Swaps in a nanobody against a bacterial ferredoxin

The target is a ferredoxin from Pseudomonadota, one of a family of small iron-sulfur proteins that carry electrons: MAFIVGKECNGCKYTVCVDVCPVDAFHEAEKFLVINPDTCISCSVCAPECPVDAIYDEFDLPIKQISYLEINRNFSSLYPVISASKATMVFRK
The binder is a nanobody of 120 residues, and this was the starting design: DVQLVESGGGLVQPGGSLRLSCAASGDISSIIDMGWYRQAPGKQRELVATIFNSGSTYYADSVKGRFTISRDNAKNTVYLQMNSLRPEDTAVYYCNALVYTRGGFLEDYWGQGTLVTVSS

This is the structural model for those sequences.
């Protein structure tokens, strides 16, 4: 079981949630964040920190976003860990 | 950009089978996954099945055990084998691709749809 960054993060990087992750499970793609599901310990502390409510328990992920299970896993292997929050970036409004 | 062309729809009796095809062309290296959605008259579009680049699959509960999604990588084509069809499977079936664009966004692309009618 893991937490998943959903489509709501697509196009914005509100990285405040990164600071509360005790295991540094977040990875930073170009225009969104993902969680490495193999690193995640399911502590849930990151979900309330997301200003766009993009972080879901795997079992609560909307069915329309089922692709995000594999996106979080695959992009975690391709993009670097982010261990501290950065200035917020919004790429599309 | 990615272009999706569906085929294989038609009229079939209950209990019958159909195979839908969706051929992808264009910037196909950017595709994250492909899948099938359907929309019956008066209903919202719903997910039917997804196949990921890993080869993993997902099925809606209403079609599990009856429908099979598969992929031919050489042809960049995804198939939906629909067995034991029921009248409630009647819908327009849409192919979908999720694409990671050059701009770094994730975007959905859709085909024009193919009609499946299950009626005696």
């Amino acid at each position: 079981m893991a937490f998943i960054v959903g489509k709501e993060c697509n196009g914005c990087k509100y990285t405040v949630c990164v600071d509360v992750c005790p295991v540094d499970a977040f990875h930073e793609a170009e225009k969104f964040l993902v969680i490495n599901p193999d690193t995640c310990i399911s502590c849930s502390v990151c979900a309330p920190e997301c200003p766009v409510d993009a972080i879901y328990d795997e079992f609560d992920l909307p069915i329309k976003q089922i692709s995000y299970l594999e996106i979080n896993r695959n992009f975690s292997s391709l993009y670097p860990v982010i261990s501290a929050s950065k200035a917020t970036m919004v790429f599309r409004k | 950009d990615v272009q999706l062309v569906e085929s294989g729809g038609g009229l079939v009796q209950p209990g019958g089978s159909l195979r839908l095809s969706c051929a992808a062309s264009g910037d196909i290296s950017s595709i994250i996954d492909m899948g099938w959605y359907r929309q019956a008259p008066g209903k919202q579009r719903e997910l039917v099945a997804t196949i990921f680049n890993s080869g993993s699959t997902y099925y809606a509960d209403s079609v599990k055990g009856r429908f099979t999604i598969s992929r031919d990588n050489a042809k960049n084509t995804v198939y939906l084998q629909m067995n034991s069809l029921r009248p409630e499977d009647t819908a327009v079936y849409y192919c979908n691709a999720l694409v990671y664009t050059r701009g770094g966004f994730l975007e959905d692309y859709w085909g024009q749809g193919t009609l499946v009618t299950v009626s005696s």

No binding was measured for anything described here; the structures and the outcomes are all computed predictions.

The site on the target combined a helix and its neighbors (I66, S67, Y68, L69, E70, I71, then F75) with loops carrying N10, G11, E30, K31, F32, I63, K64, Y79, F91 and R92. It was greasy in the middle, with charges around it: K31 and R92 positive, E30 and E70 negative. In the starting model, the binder's first two loops lay along the helix. Its long third loop reached the rest, with Y100 against the target's F32 and F75, F105 against G11, K31, F91 and R92, and L106 against F32, Y68 and I71. Each trial below was built on the current lead, meaning the best design up to that point.

Trial 1. The swap was F to L at position 52, in the binder's second loop. F52 had rested on the target's I66, S67 and E70. The model suggests that this swap leaves affinity for the target higher than before, so L52 was carried forward. The leucine kept S67 and E70 but gave up I66, while the neighboring S54 added a backbone hydrogen bond to E70. Perhaps a smaller greasy side chain simply suited this spot better than a bulky ring.

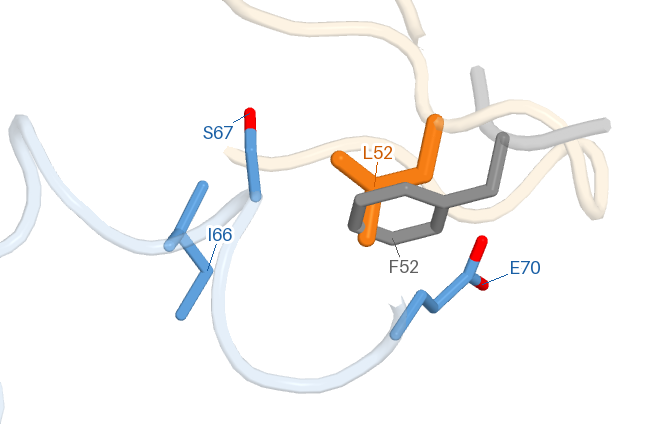
F to L at position 52, with the old side chain in gray, the new one in orange and the target's I66, S67 and E70 in blue. The close-ups each come from a single predicted structure, whose polar contacts are dashed; the text follows the consensus of the predictions, so the two can differ.

Trial 2. Two swaps came together in the third loop: L to N at position 98 and D to E at position 108. L98 had grazed the target's S67 and I71, and D108 had grazed K7. In terms of binding the target, the pair presumably makes the binder far inferior to the running best, and the current lead stayed. N98 now grazed only S67, and E108 still only grazed K7. Losing a greasy side chain near I71 may have hurt, but the contacts changed too little to explain so large a drop, and the two swaps cannot be separated.

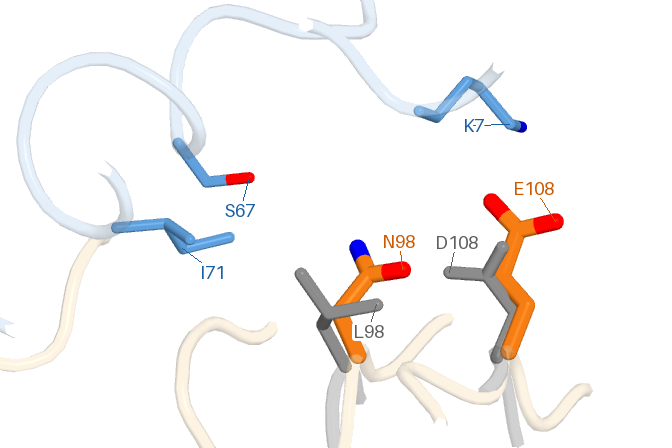
L to N at position 98 and D to E at position 108, with the target's K7, S67 and I71.

Trial 3. The swap was G to T at position 104, near the tip of the third loop. G104 had lightly touched the target's E30, K31 and F32. Model says the threonine weakens the interface with the target, and it was dropped. That was puzzling on contacts alone. T104 itself kept only a light touch on K31, but Y100 gained a hydrogen bond to E30, R102 a salt bridge with E30, and F105 a contact with N10. One possibility is that the loop paid a price for the bulkier residue that a contact list does not show.

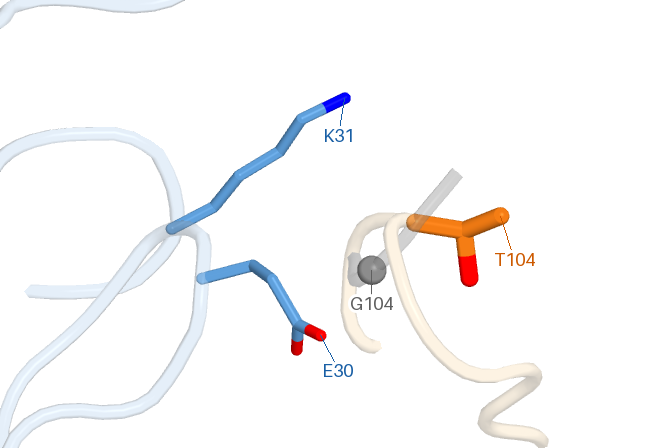
G to T at position 104, with the target's E30 and K31.

Trial 4. The swap was F to N at position 105. In the current lead, F105 covered the target's G11, K31, F91, R92 and K93. In silico, this swap should lower affinity for the target, so F105 stayed. N105 made only slight contact with G11 and K31, and the neighboring L106 lost its backbone hydrogen bond to N10, though it now rested against that residue. The likely reason is size: asparagine is too small and too polar to replace a broad aromatic ring.

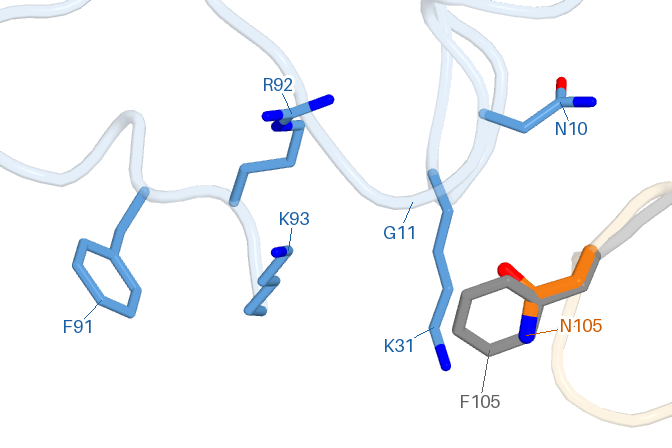
F to N at position 105, with the target's N10, G11, K31, F91, R92 and K93.

Trial 5. Two neighbors changed at once: F to R at position 105 and L to H at position 106. F105 had its broad contact, and L106 sat against the target's F32, Y68 and I71 with a backbone hydrogen bond to N10. The model suggests that the double swap leaves affinity for the target much lower than before, and the current lead stood. Neither new side chain could be placed reliably, so there are no new contacts to read. Still, an arginine beside K31, R92 and K93 would put like charges together, a plausible part of the problem.

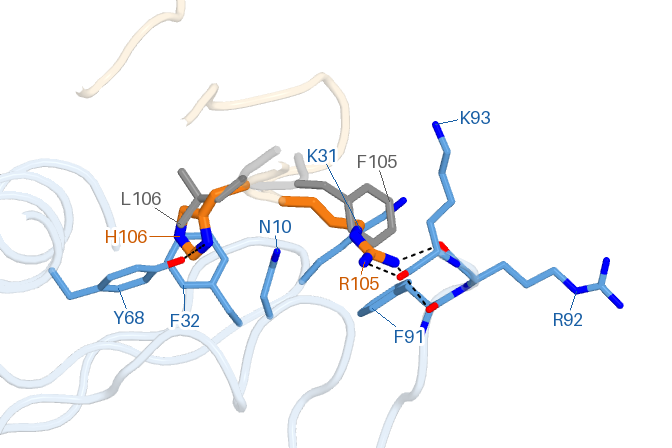
F to R at position 105 and L to H at position 106, with the target's N10, K31, F32, Y68, F91, R92 and K93.

Trial 6. The swap was L to R at position 98, where the leucine had only grazed the target's S67 and I71. In terms of binding the target, this presumably makes the binder inferior to the running best, and L98 was kept. Yet R98 made a hydrogen bond to S67 and lay against Y68, and the binder's D33 drew closer to S67. Against that, S54 lost its backbone hydrogen bond to E70. The gains evidently did not pay in the prediction; burying part of a charged side chain may have been costly.

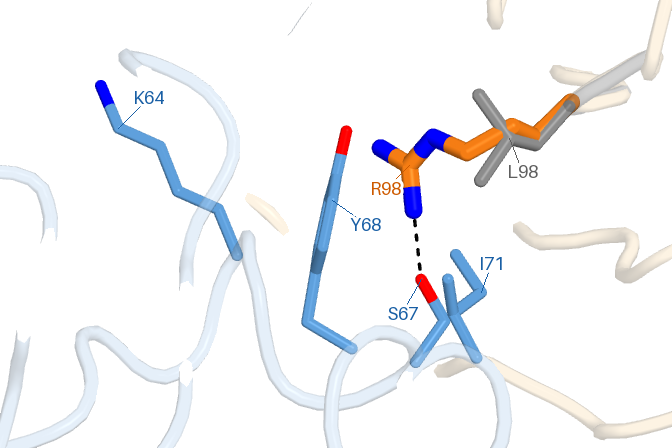
L to R at position 98, with the target's K64, S67, Y68 and I71.

Trial 7. The swap was Y to N at position 100. Y100 had sat against the target's F32 and F75 and formed a hydrogen bond to Y79. Model says the asparagine weakens the interface with the target, so the tyrosine remained. N100 held on to F75 but lost both F32 and the bond to Y79. A short polar side chain probably cannot replace an aromatic ring among the target's own rings.

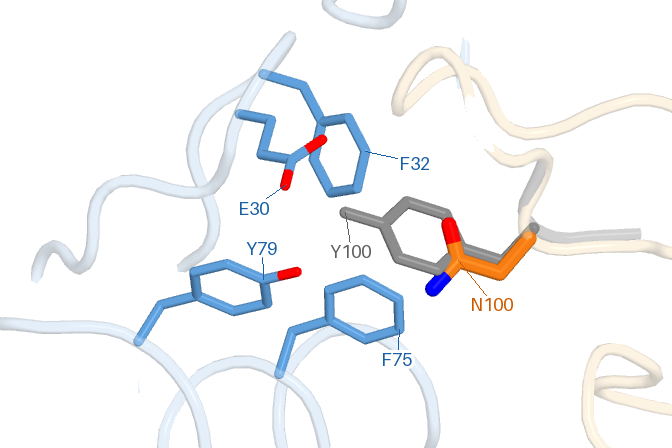
Y to N at position 100, with the target's E30, F32, F75 and Y79.

Trial 8. Position 105 came up again, this time F to D, with the same broad contact at stake. In silico, the swap should lower affinity for the target, and F105 stayed in the lead. D105 did form a salt bridge with K31, but the contacts with G11, F91, R92 and K93 were gone, and L106 again traded its backbone hydrogen bond to N10 for simple contact. One salt bridge apparently did not make up for the lost aromatic surface.

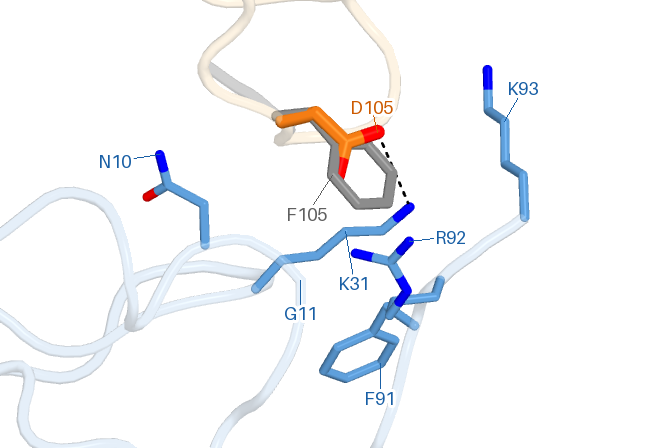
F to D at position 105, with the target's N10, G11, K31, F91, R92 and K93.

Trial 9. Two swaps came together: D to S at position 33, in the first loop, and E to D at position 107, in the third. D33 had formed a hydrogen bond to the target's S67, while E107 had merely grazed K93. The model suggests that the pair leaves affinity for the target higher than before, and both were carried forward. S33 kept the hydrogen bond to S67, and D107 formed a salt bridge with R92. S54 lost its backbone hydrogen bond to E70, and F105 its contact with K93. The new salt bridge is an attractive explanation, but the trial does not show which swap helped.

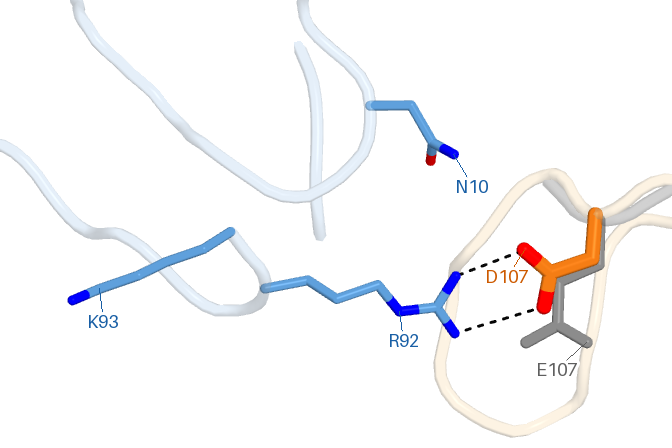
E to D at position 107, with the target's N10, R92 and K93.

Trial 10. The swap was L to R at position 52, where the leucine rested on the target's S67 and E70. In terms of binding the target, it presumably makes the binder inferior to the running best, so L52 stayed. R52 kept S67 but lost contact with E70. Opposite charges might have been expected to pair here, yet the model showed no salt bridge, and a long charged chain seems a poorer fit than a compact greasy one.

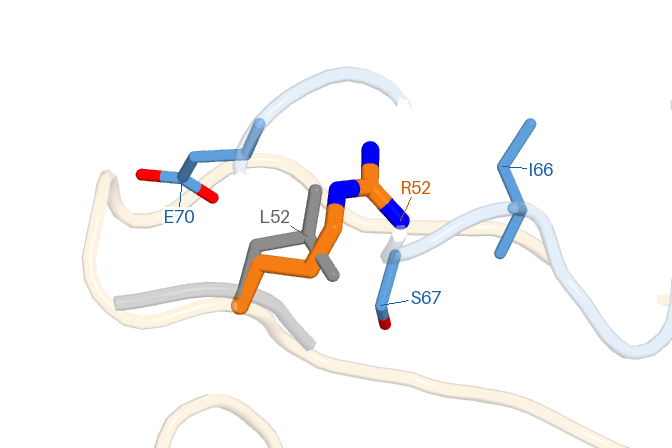
L to R at position 52, with the target's I66, S67 and E70.

Trial 11. Two swaps near the loop tip were paired: R to K at position 102 and G to A at position 104. R102 had grazed the target's E30, and G104 had lightly touched E30, K31 and F32. Model says the pair weakens the interface with the target, and neither was kept. K102 had no steady contact, A104 settled against E30 and K31, F105 regained K93, and D107 moved its salt bridge from R92 to K93. These contacts do not clearly account for the decline.

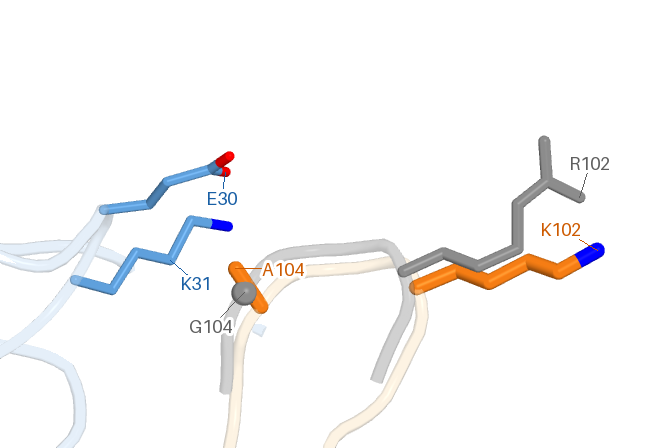
R to K at position 102 and G to A at position 104, with the target's E30 and K31.

Trial 12. Two neighbors in the first loop changed: I to N at position 32 and S to A at position 33. I32 had rested on the target's I71, and S33 had its hydrogen bond to S67. In silico, the pair should lower affinity for the target, and the current lead stood. N32 still rested on I71, and A33 only brushed S67. N53 and S54 gained backbone hydrogen bonds to E70 and L98 reached Y68, while L47 lost I63. Alanine has no hydroxyl with which to keep the bond to S67, a likely cause, though not an isolated one.

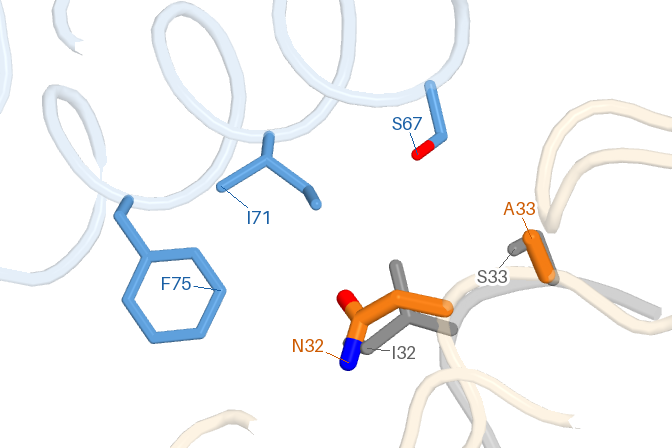
I to N at position 32 and S to A at position 33, with the target's S67, I71 and F75.

Trial 13. The swaps were S to T at position 33 and F to D at position 105. S33 had its hydrogen bond to the target's S67, and F105 covered G11, K31, F91 and R92. The model suggests that the pair leaves affinity for the target much lower than before, so neither was kept. T33 touched S67 without the hydrogen bond. D105 paired with K31 but lost the rest, S54 gained a backbone bond to E70, and L106 exchanged its own to N10 for looser contact. Losing the ring at 105 probably mattered again, though the share of each swap is unknown.

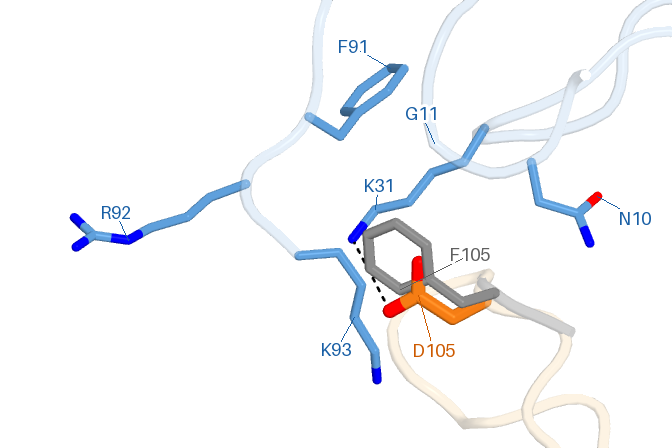
F to D at position 105, with the target's N10, G11, K31, F91, R92 and K93.

Trial 14. S to D at position 29 was joined with S to A at position 33. S29 had no steady contact with the target; S33 had its hydrogen bond to S67. In terms of binding the target, the pair presumably makes the binder inferior to the running best, and the lead was unchanged. D29 also touched nothing steadily, and A33 only brushed S67. The lost hydrogen bond is the visible change, so it is the likelier reason.

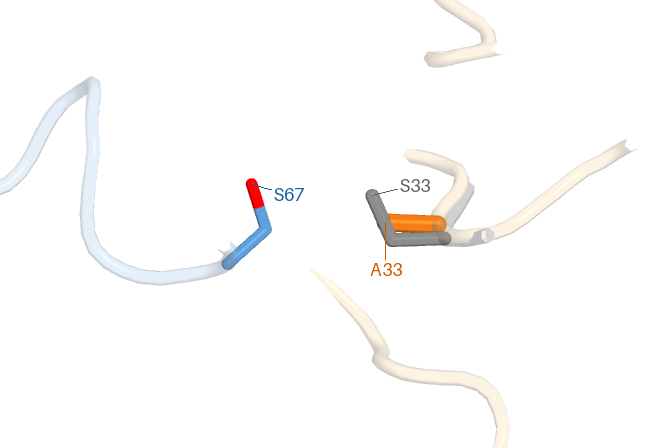
S to A at position 33, with the target's S67.

Trial 15. Two swaps fell in the second loop: L to H at position 52 and S to R at position 54. L52 had rested on the target's S67 and E70, and S54 had formed a hydrogen bond to E70. Model says the pair greatly weakens the interface with the target, and both were dropped. H52 kept only E70, and R54 bonded to N74 instead. F105 regained K93, and D107 switched its salt bridge from R92 to K93. Between them, the swaps gave up a greasy contact and the bond to E70, which may explain the size of the loss.

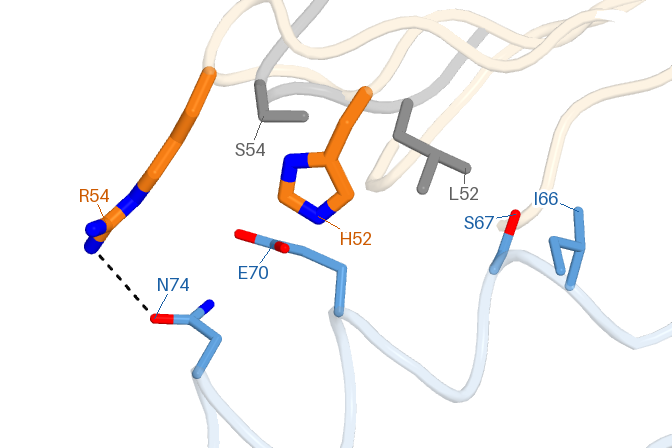
L to H at position 52 and S to R at position 54, with the target's I66, S67, E70 and N74.

Trial 16. S to D at position 29 was paired with I to N at position 32. S29 had no steady contact with the target, and I32 rested on I71. In silico, the pair should raise affinity for the target, and both were carried forward. D29 still touched nothing steadily and N32 stayed on I71, while S54 regained its backbone hydrogen bond to E70 and L98 settled against Y68 and I71. The firmer contacts nearby may be the reason, but the two swaps cannot be told apart.

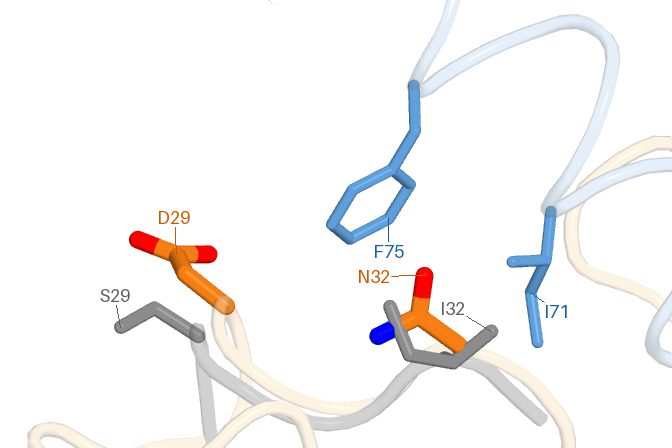
S to D at position 29 and I to N at position 32, with the target's I71 and F75.

Trial 17. The swaps were N to G at position 32 and R to Q at position 102. N32 rested on the target's I71, and R102 grazed E30. The model suggests that the pair leaves affinity for the target lower than before, so neither was kept. G32 had no steady contact, Q102 still grazed E30, and N53 gained a backbone hydrogen bond to E70. Glycine has no side chain to reach I71, which probably contributed.

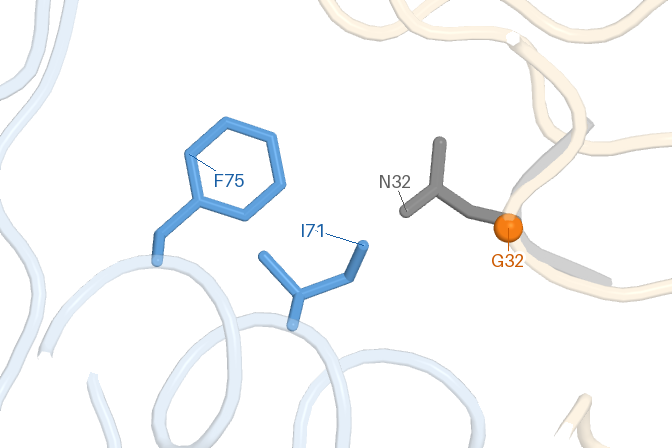
N to G at position 32, with the target's I71 and F75.

The overall best was therefore the design from trial 16, predicted to bind far better than the start and differing from it by S29D, I32N, D33S, F52L and E107D: DVQLVESGGGLVQPGGSLRLSCAASGDIDSINSMGWYRQAPGKQRELVATILNSGSTYYADSVKGRFTISRDNAKNTVYLQMNSLRPEDTAVYYCNALVYTRGGFLDDYWGQGTLVTVSS

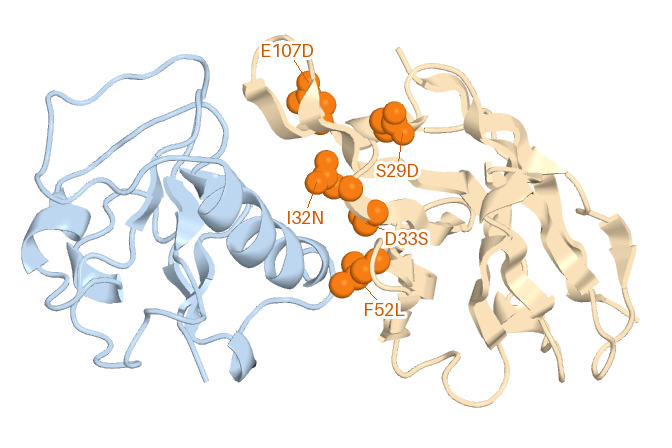
The whole final complex, with the target in pale blue, the binder in pale orange, and the side chains that differ from the start as orange spheres.

What does this target want from a binder? The predictions favor a third loop that is greasy and aromatic at its core. Position 105 needs a large aromatic ring across G11, K31, F91 and R92: asparagine and aspartate each lost on their own, even with a salt bridge to K31. Position 100 wants its tyrosine among F32, F75 and Y79. L106 fills the groove by F32, Y68 and I71, though it was only tested alongside a change at 105. Position 98 favors leucine over arginine, and probably over asparagine.

Along the helix, position 52 favors a compact greasy residue: leucine was predicted better than phenylalanine or arginine. Position 33 seems to want a small side chain that can hydrogen bond to S67, since both pairs containing alanine there fell short. Position 32 tolerated asparagine and probably needs some side chain against I71. S54, with its bonds to E70, looks worth keeping.

At the edges, acidic residues suit the target's positive charges, as with D107 beside R92 and D108 beside K7, although neither was tested alone. The things to avoid are polar or charged replacements for the greasy core, and added bulk at G104, where threonine was predicted to do worse for reasons the contacts do not reveal.